Q: The target is a DUF721 domain-containing protein from Chitinophagaceae.

Target sequence: MNSEMNMGEAMQAFLNKSKLKKGIQAQQLTEVWENMMGKTVARYTEKLQLVNHTLFISTHVAPLRHELMYQRETIMQRVNEILGADTVKEVVIR

Starting nanobody, numbered sequentially: QVQLQESGGGLVQAGGSLRLSCAASGSDSIILRMGWYRQAPGKQREFVAISRLLSTDYAGSVKGRFTISRDNAKNTVYLQMNSLEPEDTAVYYCNVLMVDGNYWGQGTQVTVSA

A: All structures and binding effects here are computed rather than measured, so they may be mistaken.

Q: What does Leu54→Tyr/Leu97→Val/Val99→Leu do to the nanobody?

A: It is predicted to be very harmful. Originally, Leu54 in CDR2 lies against the target's Met37, Thr74 and Ile75, while in CDR3 Leu97 meets target Pro63 and Glu67, and Val99 meets Tyr44 and Val61. The variant has no reliable docked position, and no swap can be singled out.

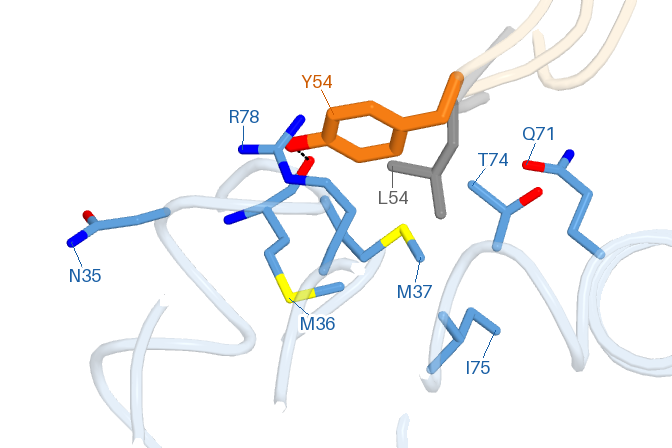
Leu54→Tyr near target Met37, Thr74 and Ile75, with the old side chain gray, the new orange and target residues blue. Dashes in these pictures mark polar contacts in a single prediction; the text goes by what most predictions agree on, which may be fewer bonds.

Q: And Arg52→Thr, in CDR2?

A: The prediction is highly damaging. Arginine forms a salt bridge with target Glu67 and rests against Tyr70 and Gln71. Threonine hydrogen-bonds to Gln71, but being short and neutral, it probably cannot replace that charge pairing.

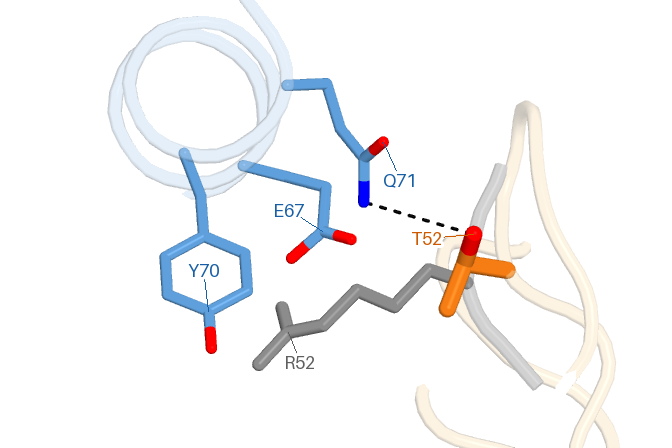
Arg52→Thr beside target Glu67, Tyr70 and Gln71.

Q: How does Ser55→Met/Leu97→Lys/Asn102→Asp fare?

A: It is predicted to be helpful and becomes the best design so far. Serine hydrogen-bonded to target Gln71; the longer methionine bonds there through its backbone and also spreads over Tyr70 and Thr74. Lys97 gives up leucine's contacts, and position 102 in CDR3 has no lasting contact either way. Methionine's extra coverage may explain the gain, though it is not isolated.

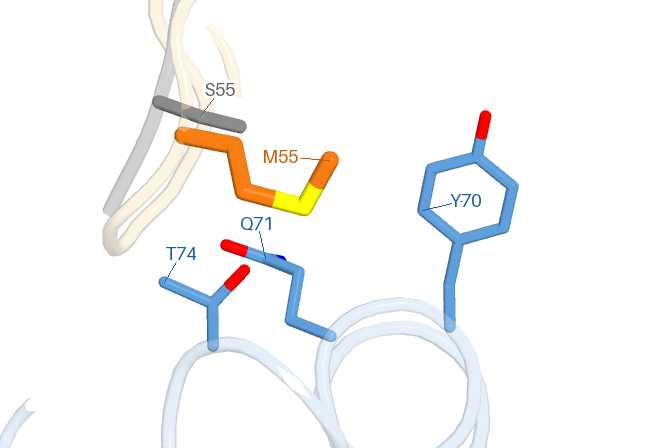
Ser55→Met with target Tyr70, Gln71 and Thr74.

Q: On that design, what about Ile30→Val/Arg52→Tyr/Leu54→Phe?

A: This is predicted to be severely damaging, with no dependable binding arrangement. It shortens the CDR1 residue touching target Thr40 and Tyr44, removes a charge partner of target Glu67 and adds bulk near Met37. Any of these could contribute.

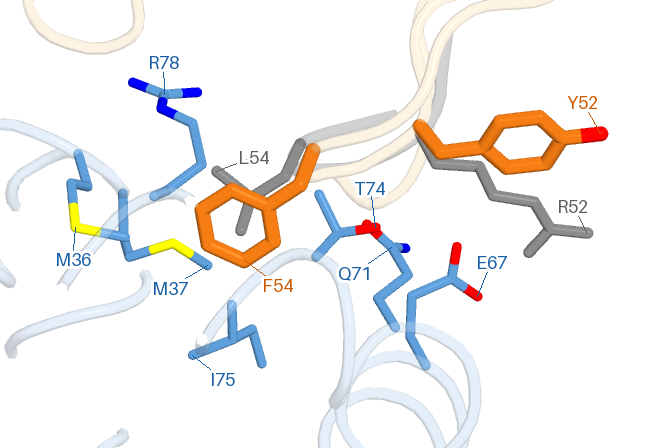
Leu54→Phe/Arg52→Tyr near target Met37, Glu67 and Gln71.

Q: What happens with Arg33→Ser in CDR1?

A: It comes out as harmful in the prediction. Arg33 also forms a salt bridge with target Glu67, whereas serine makes no lasting contact. The binder's Met55 loses much of its hold too. Glu67 seems to favor having both arginines.

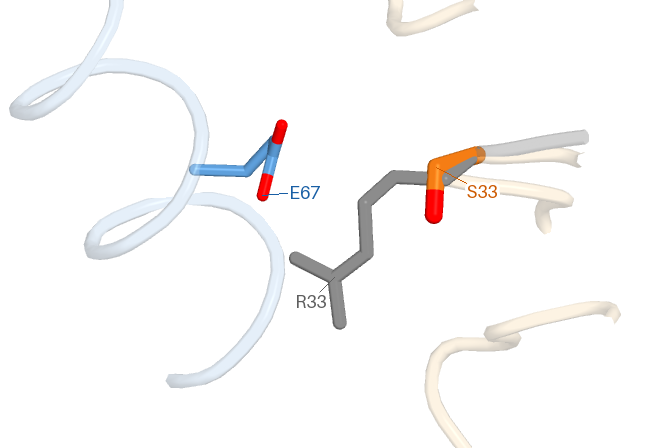
Arg33→Ser beside target Glu67.

Q: And Ile30→Lys/Leu32→Trp/Val99→Pro?

A: Together they are predicted to be very harmful. Lys30 only grazes target Thr40 and loses Tyr44. Trp32 keeps leucine's contacts with target Pro63 and Leu64 and adds Val41, while Pro99 trades Val61 and Pro63 for Tyr44. A charge may suit this largely nonpolar patch poorly, but the effects cannot be separated.

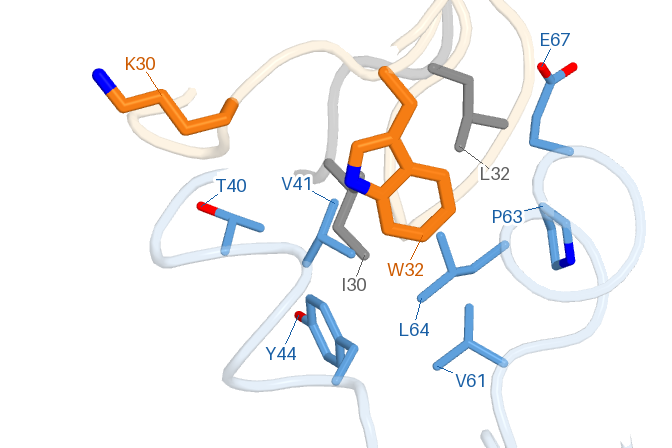
Leu32→Trp/Ile30→Lys near target Thr40, Tyr44, Pro63 and Leu64.

Q: What does Ile30→Trp/Leu53→Ile/Met55→Ser do?

A: It is predicted to be strongly damaging. Trp30 reaches further, adding target Val41 and Leu64. In CDR2, however, Ile53 keeps only target Met37, losing Glu67 and a backbone hydrogen bond to Gln71, and Ser55 hardly reaches Gln71. Those losses may outweigh the added contact, or tryptophan may itself be too large.

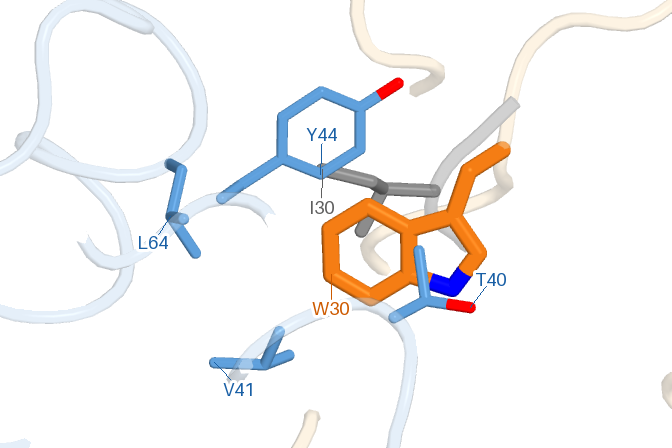
Ile30→Trp with target Thr40, Val41, Tyr44 and Leu64.

Q: How about Leu32→Tyr/Leu54→Asn?

A: The pair is predicted to be very harmful, and its placement is uncertain. Both leucines covered nonpolar target surface, at Pro63 and Leu64 and at Met37 and Ile75, which more polar replacements plausibly suit less well.

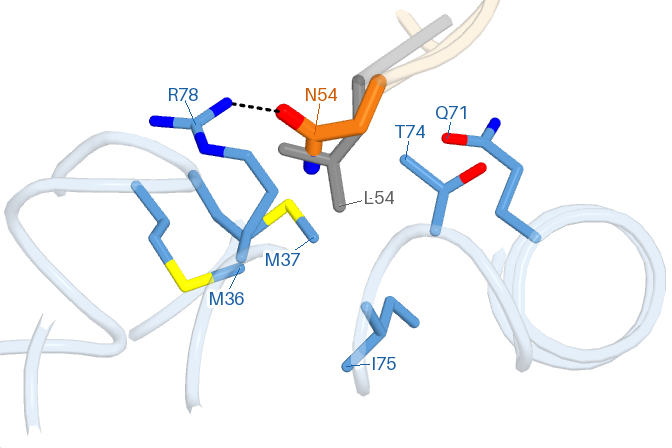
Leu54→Asn near target Met36, Met37, Thr74 and Ile75.

Q: And Leu53→Ile/Val99→Ile?

A: These swaps are predicted to be damaging. Ile53 retains target Met37 and the bond to Gln71 but leaves Glu67, while Ile99 exchanges target Pro63 for Tyr44. The binder's Met55 also loosens. The chemistry is nearly unchanged, so shape probably matters at one or both sites.

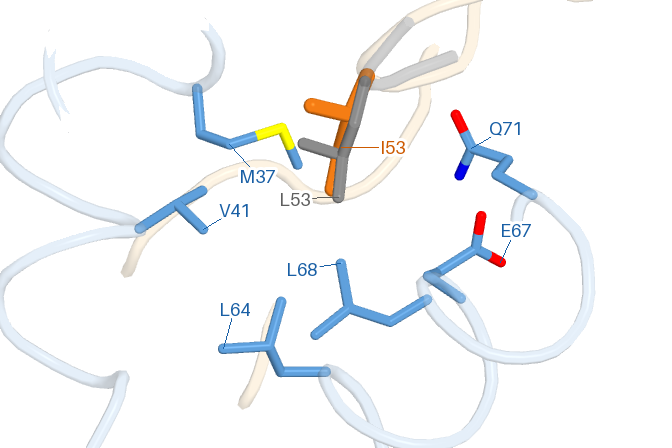
Leu53→Ile near target Met37, Glu67 and Gln71.

Q: What comes of Leu32→Tyr/Arg52→Ser?

A: A highly harmful effect is predicted, and no convincing complex emerges. Serine cannot form arginine's salt bridge with target Glu67, echoing the threonine result, so tyrosine's own effect beside target Pro63 and Leu64 remains unclear.

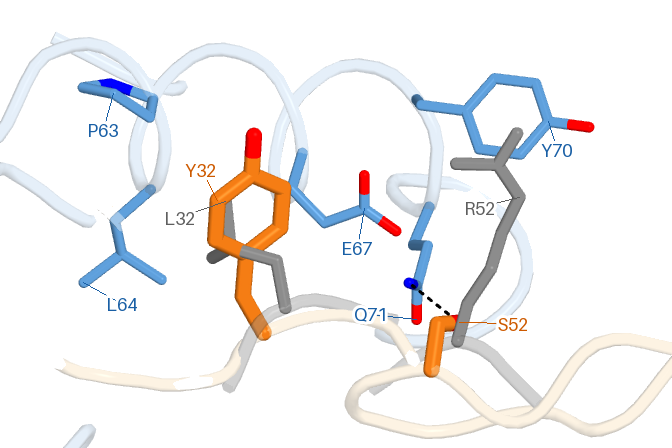
Arg52→Ser/Leu32→Tyr near target Pro63, Leu64 and Glu67.

Q: What about Ser29→Ala/Met98→Ala, in CDR1 and CDR3?

A: This is predicted to be advantageous and is carried forward. Neither original residue touched the target consistently; Ala29 just brushes target Thr40, and Ala98 stays clear. The binder's framework Asn72 now hydrogen-bonds to the backbone of target Met36 and touches Met37. The benefit may be indirect, and neither alanine can take sole credit.

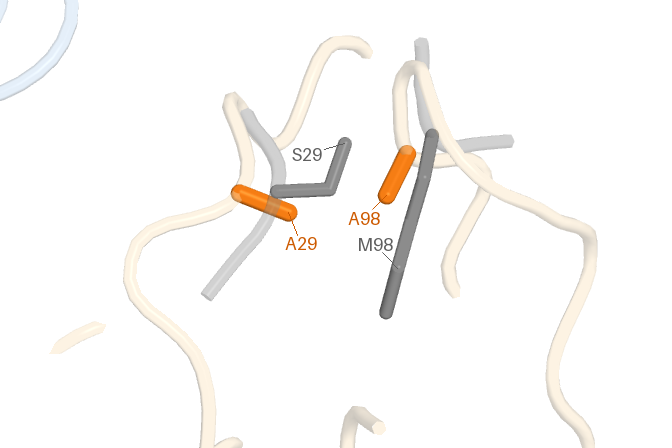
Ser29→Ala/Met98→Ala, with no target residue close enough to draw.

Q: And Leu32→Pro by itself?

A: It is predicted to be very damaging, although proline touches the same target residues, Pro63, Leu64 and Glu67. Elsewhere, the binder's Arg52 and Leu53 lose their hold on target Gln71. Proline's rigid ring may reshape CDR1 and shift how the nanobody sits.

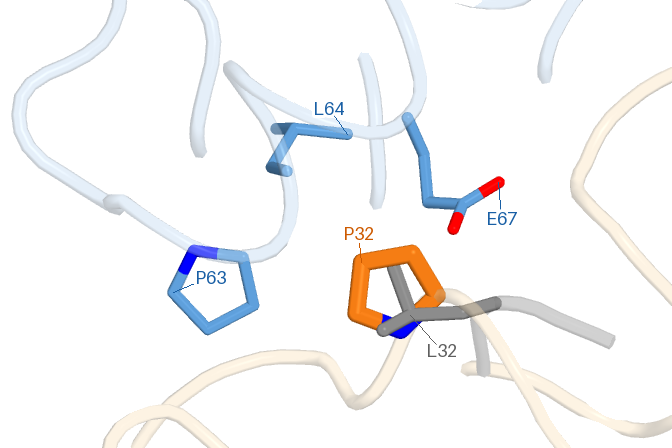
Leu32→Pro against target Pro63, Leu64 and Glu67.

Q: How does Leu54→Val do?

A: The swap is predicted to be helpful, giving a new best design so far. Valine keeps target Met37, Thr74, Ile75 and the backbone bond to Gln71. It drops Met36 but now rests against Gln71, and the binder's Leu53 reaches target Leu68. A smaller nonpolar side chain may let CDR2 settle more snugly.

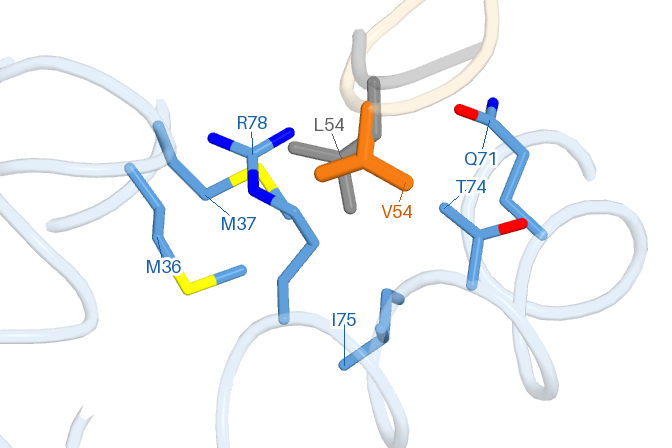
Leu54→Val among target Met37, Gln71, Thr74 and Ile75.

Q: And Ala29→Asn?

A: It is predicted to be tolerated, with essentially no change, so alanine stays. Both residues merely skim target Thr40, which suggests that this position has some freedom.

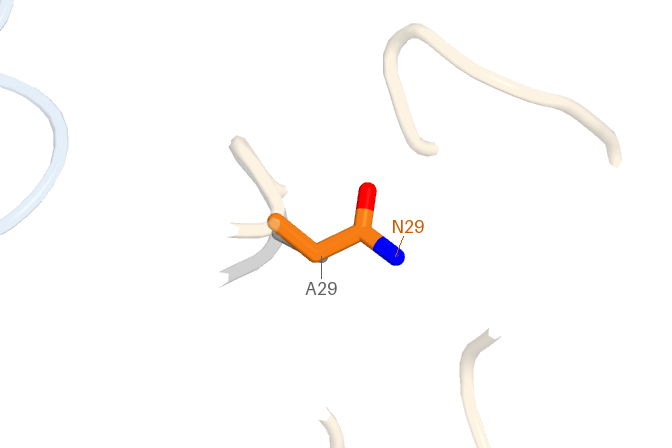
Ala29→Asn, with no target residue near enough to show.

Q: What does Ile31→Glu/Leu32→Pro do in CDR1?

A: It is predicted to be severely harmful, leaving no trustworthy docked position. Ile31 had no lasting target contact, and proline alone already fared badly, so little can be concluded about glutamate.

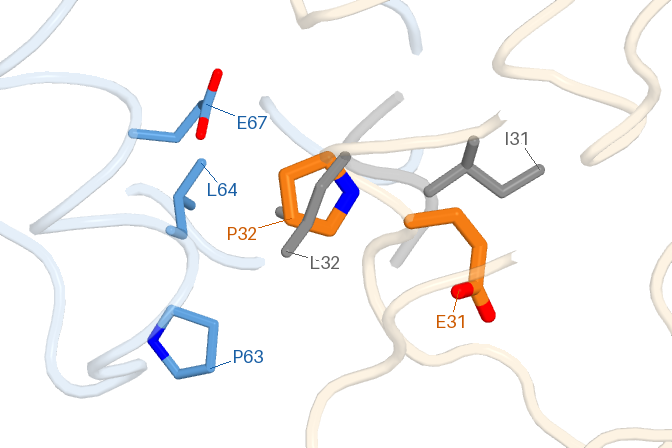
Leu32→Pro/Ile31→Glu near target Pro63, Leu64 and Glu67.

Q: And Asp28→Leu/Ile30→Leu, in the same loop?

A: The prediction is harmful. Asp28 forms a salt bridge with target Arg43, whereas Leu28 makes no lasting contact. Leu30 keeps target Thr40 and Tyr44 but trades Val61 for Val41 and Leu64. The lost charge pair is a plausible cause, though the shifted packing may contribute.

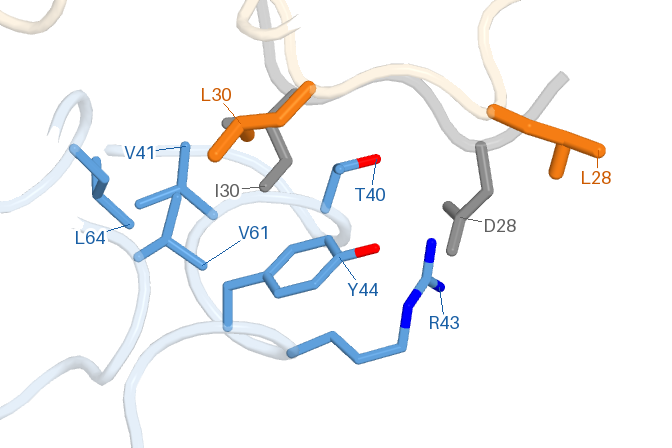
Ile30→Leu/Asp28→Leu near target Thr40, Arg43, Tyr44 and Val61.

Q: What about Val54→Phe?

A: It is predicted to be highly damaging. Phenylalanine adds target Met36 and Arg78 and keeps the backbone bond to Gln71, but no longer rests against that residue. The extra contacts do not explain the decline; the ring may simply be too bulky, consistent with valine outperforming leucine.

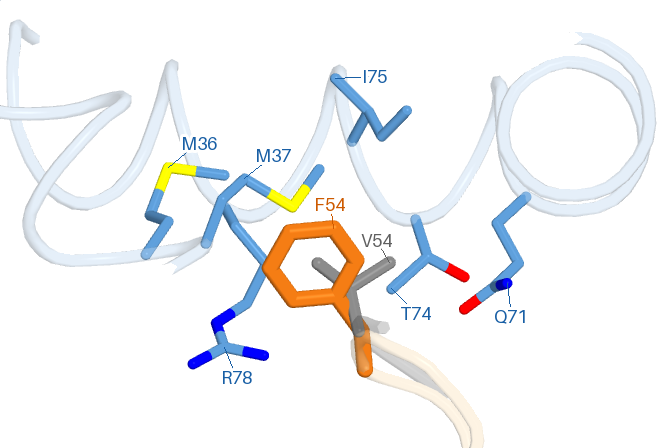
Val54→Phe among target Met36, Met37, Ile75 and Arg78.

Q: Which design is best overall?

A: The one carrying Ser29→Ala/Leu54→Val/Ser55→Met/Leu97→Lys/Met98→Ala/Asn102→Asp. It is predicted to be far better than the start, with a confidently modelled interface.

Its sequence: QVQLQESGGGLVQAGGSLRLSCAASGSDAIILRMGWYRQAPGKQREFVAISRLVMTDYAGSVKGRFTISRDNAKNTVYLQMNSLEPEDTAVYYCNVKAVDGDYWGQGTQVTVSA

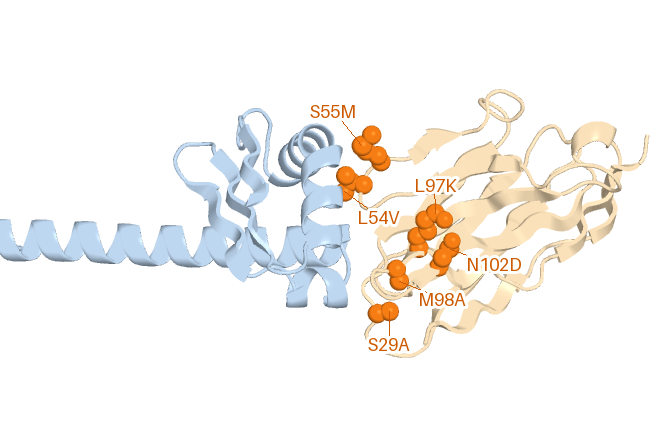
The whole final complex, with the target pale blue, the binder pale orange and changed side chains as orange spheres.

Q: What does this target want from a binder?

A: The predictions favor charge pairing alongside well-fitted nonpolar side chains on a mostly helical surface. The binder's Arg33 and Arg52 pair with target Glu67, and Asp28 with Arg43.

In CDR2, they favor compact Val54 against target Met37, Thr74 and Ile75, with Leu53 against Met37 and Leu68 and long Met55 across Tyr70 and Thr74. All three hydrogen-bond through their backbones to target Gln71, and framework Asn72 bonds to target Met36. The binder's Ile30, Leu32 and Val99 cover the target patch around Tyr44, Val61, Pro63 and Leu64.

Single swaps argue against replacing either arginine with a small neutral residue, putting proline at 32, or placing an aromatic ring at 54. The preferences at 28, 30, 53, 55 and 99 are less certain, since they come only from combined swaps.